# Mutational analysis of a minibinder against a Hymenobacter sigma-70 factor

Target, Hymenobacter RNA polymerase sigma-70 factor (possibly a single domain): MPFAISSSDHHYLQALALSDEAAFDALFTRHYSGMVRYAKSLLPYPSDAAEDVTADVFCTLWTGRAHLAVQGSLASYLYTAVKHRVYDRLRQQRRTPLRFDEDEASALQPEFSYLEPDHLLSFQELNQQVLHLIDKLPDRTRTVFQLHREGNLTYEEIATLLAISINSVKTHMFRALRFLKSALHVSGVL

Starting minibinder, 87 residues: SPPTILLQLVAHFIGATQKALAELKESMEEHADSGDEELEEAFANNLEKMREKIAMLRDVAQNSSGDPDLIAEIMARLDALEAAVNS

The site combines a hydrophobic patch (target Phe24, Phe28, Ala55, Cys59 and Trp62) with acidic residues (target Glu21, Asp25, Asp52 and Asp56). The binder's first helix presents Ile5, Leu6, Leu9, His12 and Phe13, its second helix presents Lys49, Lys53, Met56 and Val60, and a loop adds Ser65. All structures and binding effects described here are computed, and none has been tested experimentally. Each variant mutates the best binder so far, the incumbent, and is compared with it.

## 1. Ile5 to Pro

Ile5 to Pro is predicted neither to help nor to hurt binding. Both residues rest against target Asp25 and Phe28. Proline usually disrupts helices, but is probably tolerated this near the start of the first. The starting design remains the incumbent.

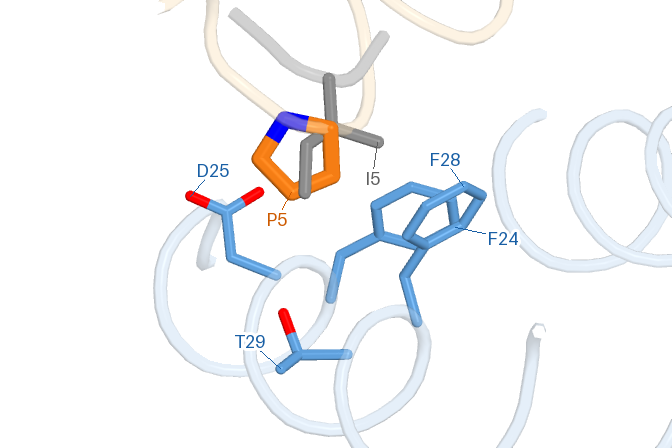
Ile5 to Pro beside target Asp25 and Phe28, with the old side chain gray, the new one orange and target residues blue. In every panel, a dashed line is a polar contact in that particular model; some don't hold up in repeat predictions, and the text doesn't count them.

## 2. His12 to Leu

Modeling suggests that His12 to Leu severely hinders recognition of the target. Histidine, in the first helix, hydrogen-bonds to target Asp52, whereas the leucine variant cannot be placed reliably. Leaving that carboxylate without its polar partner is a plausible cause. The mutation is dropped.

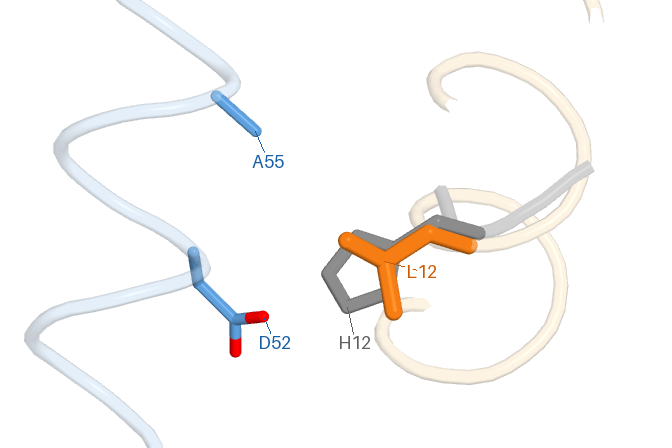
His12 to Leu near target Asp52 and Ala55.

## 3. Ala11 to Ile and Asn45 to Glu

If Ala11 to Ile and Asn45 to Glu are introduced together, the binder is predicted to become a tighter partner. Position 11, in the first helix, has no stable target contact before or after. In the second helix, Glu45 forms a salt bridge with target Arg95, where asparagine had no steady partner.

Binder Leu24 and Phe43 also meet target Leu98 and Thr96, respectively, and binder Ser27 hydrogen-bonds to the backbone of target Pro97. This broader engagement of the target loop may matter more than the salt bridge, and neither mutation can be credited alone. Both are carried forward.

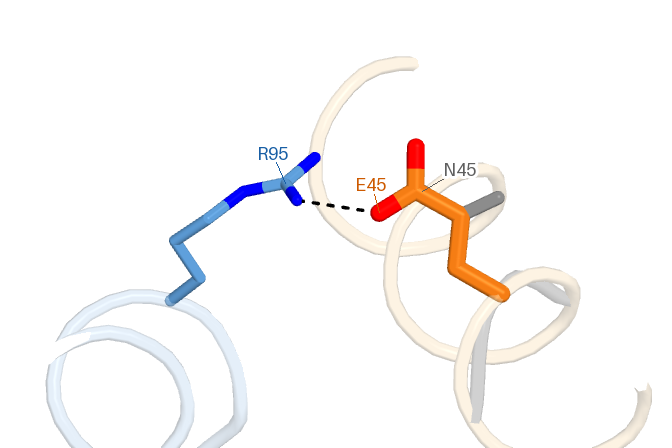
Asn45 to Glu beside target Arg95, with the old binder superimposed on the new pose.

## 4. Asn63 to Thr

Predicted affinity after Asn63 to Thr is improved. Asparagine, late in the second helix, only grazes target Glu21, while threonine hydrogen-bonds to target Trp62. Binder Thr4 also engages target Glu21, and binder Lys19 pairs with target Glu104. The compact hydroxyl-bearing side chain may suit the edge of the aromatic patch. This variant becomes the incumbent.

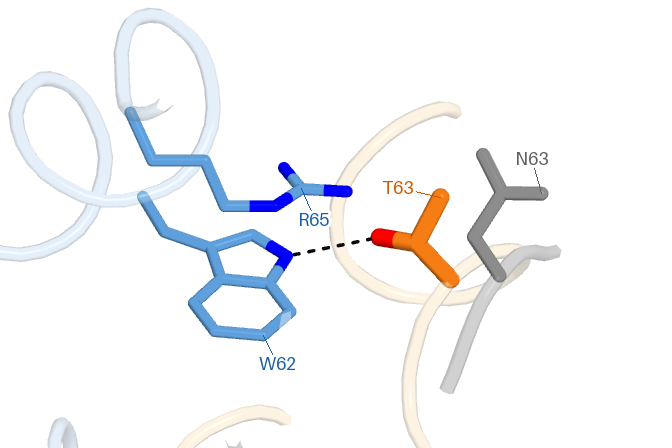
Asn63 to Thr with target Trp62 and Arg65.

## 5. Val60 to Phe

Val60 to Phe is expected to lower affinity. Valine, in the second helix, lies against target Trp62. Phenylalanine additionally reaches target Cys59, but the pose shifts, separating binder Leu9 from target Phe28 and binder Phe13 from target Asp52. The ring appears too bulky to fit without disturbing the first helix, and it is not retained.

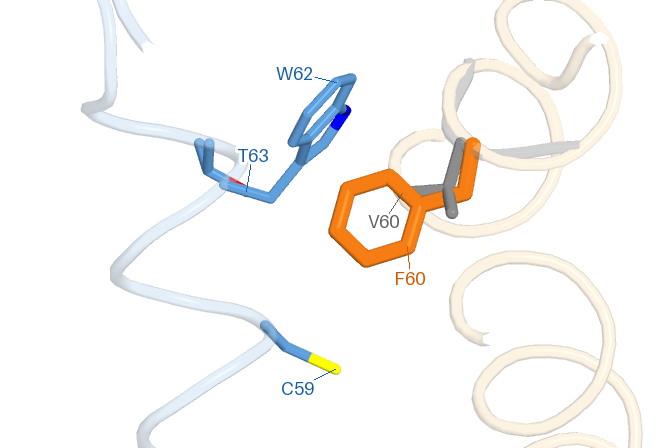
Val60 to Phe near target Cys59, Trp62 and Thr63, with the old binder superimposed on the new pose.

## 6. Leu9 to Phe and Val60 to Ala

Evaluated together, Leu9 to Phe and Val60 to Ala greatly hurt predicted binding. Position 9 keeps target Phe24, Phe28 and Ala55 but trades target Cys59 for Phe58. Ala60 only brushes target Trp62 and Thr63. Crowding at one position, underfilling at the other, or both could be responsible. The incumbent stands.

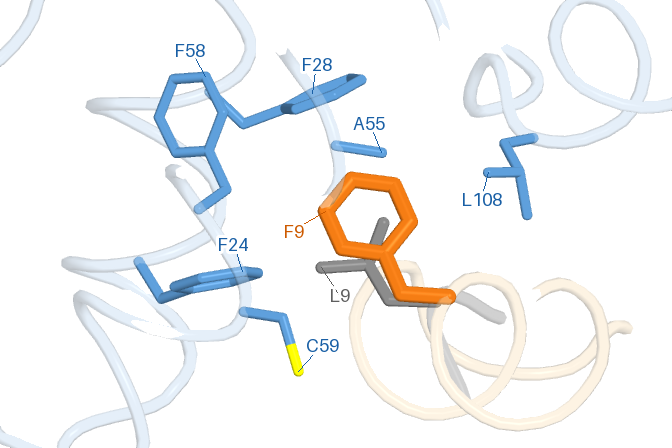
Leu9 to Phe among target Phe24, Phe28, Ala55, Phe58 and Cys59.

## 7. Glu45 to Leu and Lys53 to Ala

The model suggests that Glu45 to Leu with Lys53 to Ala hinders recognition. These second-helix positions lose their salt bridges to target Arg95 and Asp56, respectively, and neither replacement finds a lasting contact. Lost charge pairing may contribute, although this variant cannot apportion the cost. Neither mutation is kept.

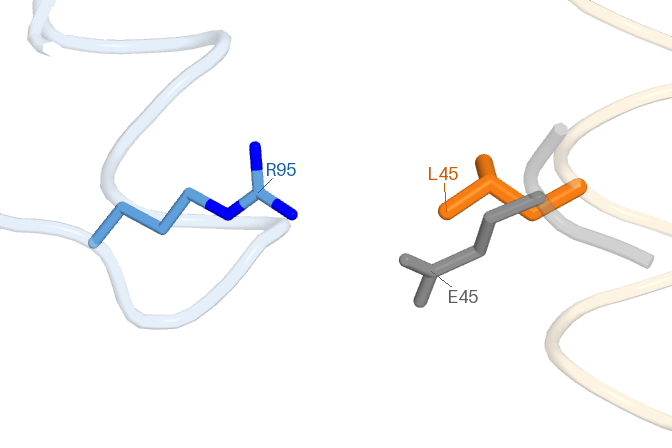
Glu45 to Leu beside target Arg95.

## 8. Ala16 to Gly

With Ala16 to Gly, the binder is predicted to be an essentially unchanged partner. Alanine, in the first helix, makes marginal contact with target Asp52, so its methyl group probably contributes little. The salt bridge from binder Lys19 to target Glu104 also disappears without evident cost. Alanine stays.

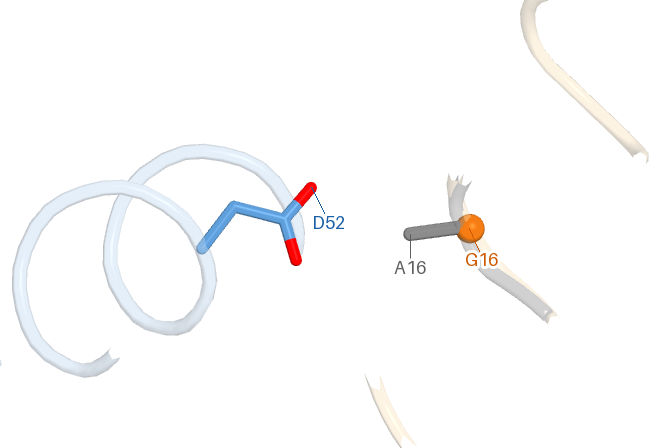
Ala16 to Gly near target Asp52.

## 9. Thr4 to Ser and Asn46 to Met

Computed affinity after Thr4 to Ser and Asn46 to Met is about the same. Position 4, in the binder's opening loop, loses its hydrogen bond to target Glu21. Position 46, in the second helix, exchanges hydrogen bonds to target Gln92 and Thr96 for packing against those residues and target Leu98. Gains and losses here and elsewhere may offset each other. The incumbent is retained.

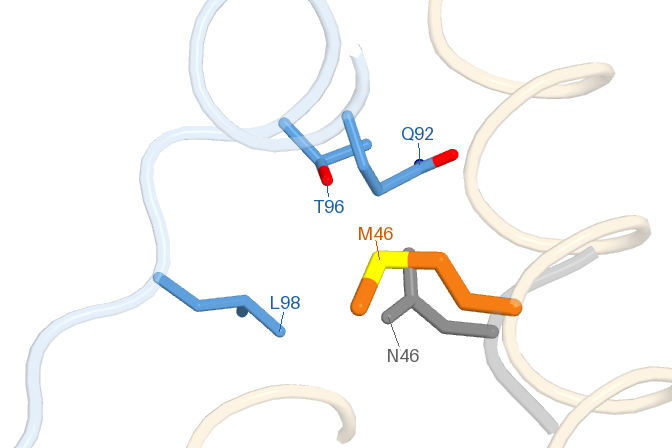
Asn46 to Met with target Gln92, Thr96 and Leu98.

## 10. Ser64 to Trp

Ser64 to Trp is expected to lower affinity sharply. This loop serine hydrogen-bonds to target Glu21, which tryptophan scarcely contacts. Target Glu21 also loses its contacts with binder Thr4 and the backbone of binder Ser65. The large indole seems to disrupt a local polar network, and the variant is set aside.

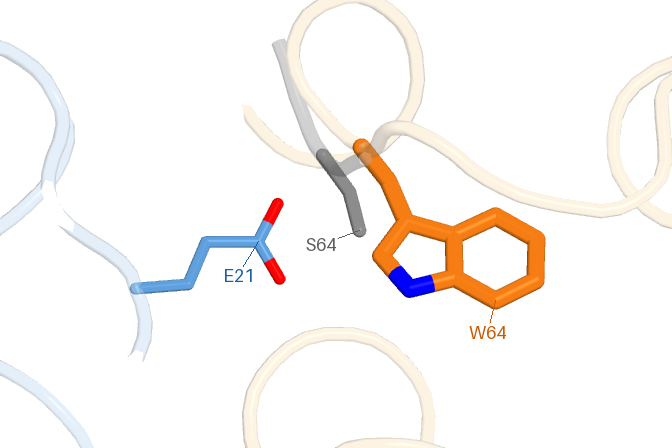
Ser64 to Trp beside target Glu21.

## 11. Asn46 to Met

Evaluated alone, Asn46 to Met neither helps nor hurts modeled binding. Hydrogen bonds to target Gln92 and Thr96 again give way to packing, here against target Thr96 and Leu98. Polar and nonpolar contacts appear roughly interchangeable at this position. Asparagine stays.

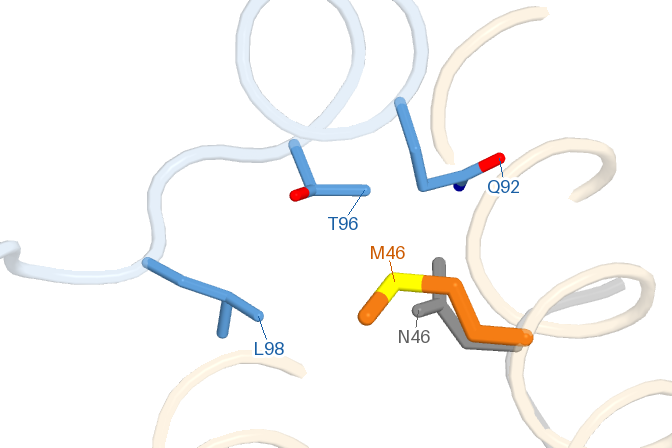
Asn46 to Met near target Gln92, Thr96 and Leu98.

## 12. Glu23 to Phe

Modeling suggests that Glu23 to Phe has little effect on recognition. Glutamate, in the first helix, skims target Leu98, whereas phenylalanine settles against target Phe100 and Asp101. The contacts do not explain why the added packing brings no benefit. The mutation is not adopted.

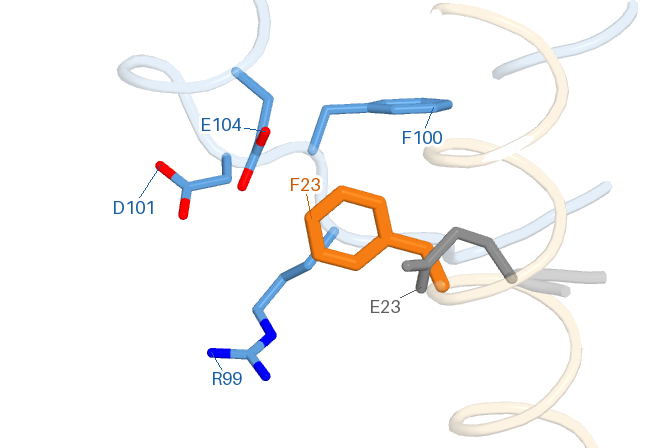
Glu23 to Phe near target Phe100 and Asp101.

## 13. Phe13 to Leu

If Phe13 to Leu is introduced, the target is predicted to gain a tighter partner. Leucine preserves first-helix contacts with target Asp52, Ala55 and Cys59 but no longer meets target Asp56. Binder Met56 and Val60 now reach target Thr60 and Cys59, respectively. Binder Lys19 switches from target Glu104 to Asp48, while binder Thr4 releases target Glu21. The smaller side chain may let the second helix seat more closely. This variant becomes the incumbent.

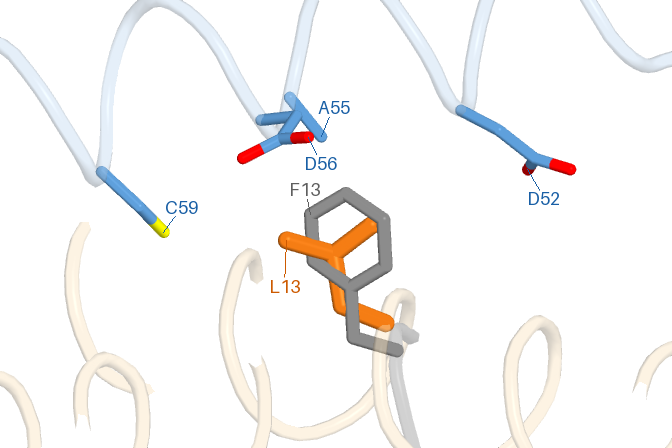
Phe13 to Leu among target Asp52, Ala55, Asp56 and Cys59.

## 14. Glu45 to Ile

Predicted affinity after Glu45 to Ile is essentially unchanged. The salt bridge to target Arg95 gives way to a glancing contact and therefore appears dispensable. This points toward Lys53 to Ala as the costlier mutation in variant 7, although it is never tested alone and the incumbent has since changed. Glutamate stays.

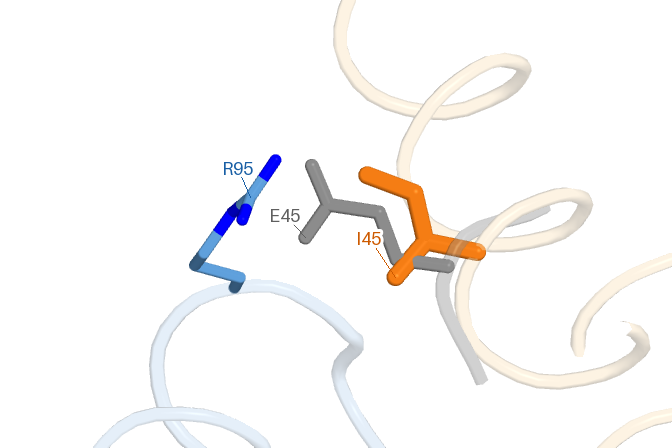
Glu45 to Ile beside target Arg95.

## 15. Phe43 to Ser

Phe43 to Ser is expected to leave affinity intact. Phenylalanine, in the second helix, leans on target Thr96, which serine hardly reaches, and binder His31 loses contact with target Pro97. These loop contacts seem to contribute little. The incumbent is unchanged.

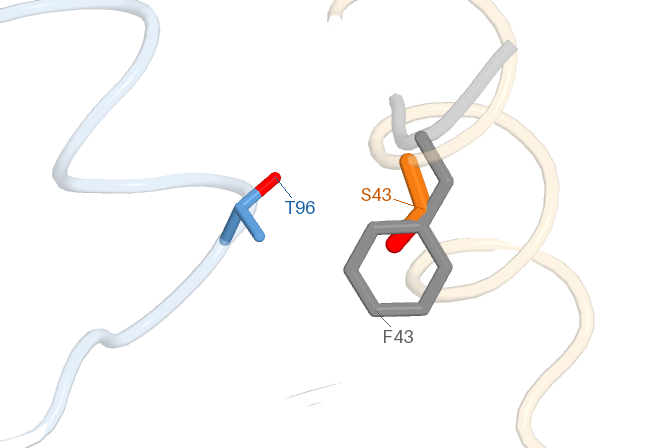
Phe43 to Ser near target Thr96.

## Final design and target preferences

The best design is variant 13, which carries Ala11 to Ile, Phe13 to Leu, Asn45 to Glu and Asn63 to Thr. It is predicted to bind far better than the starting design, and its interface is modeled with confidence.

Final sequence: SPPTILLQLVIHLIGATQKALAELKESMEEHADSGDEELEEAFAENLEKMREKIAMLRDVAQTSSGDPDLIAEIMARLDALEAAVNS

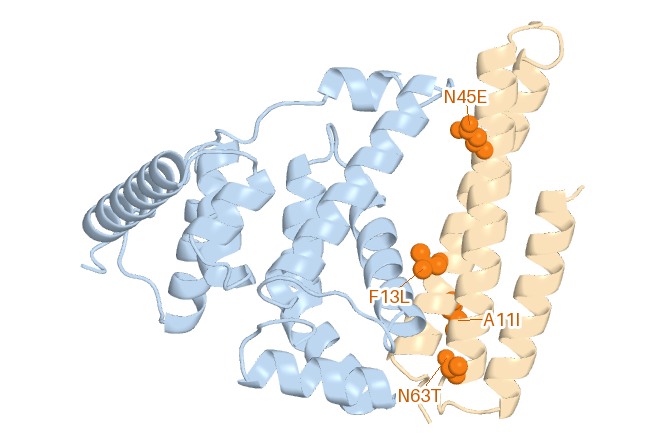
The final complex, with the target pale blue, the binder pale orange and side chains that differ from the start as orange spheres.

The predictions favor medium-sized aliphatic side chains over the target's hydrophobic patch, supplied by binder Ile5, Leu6, Leu9, Leu13, Met56 and Val60. Leucine is preferred to phenylalanine at position 13, as is valine at position 60. Around this core they favor well-placed polar groups: binder His12 for target Asp52, binder Thr63 for target Trp62, and small loop serines at binder positions 64 and 65 near target Glu21. Binder positions 23, 43, 45 and 46, which face the target from Gln92 to Asp101, are more permissive.

The predictions disfavor bulky aromatics at binder positions 60 and 64 and a nonpolar leucine at position 12. They also argue against enlarging Leu9 while shrinking Val60, and against removing the charges of Glu45 and Lys53 together.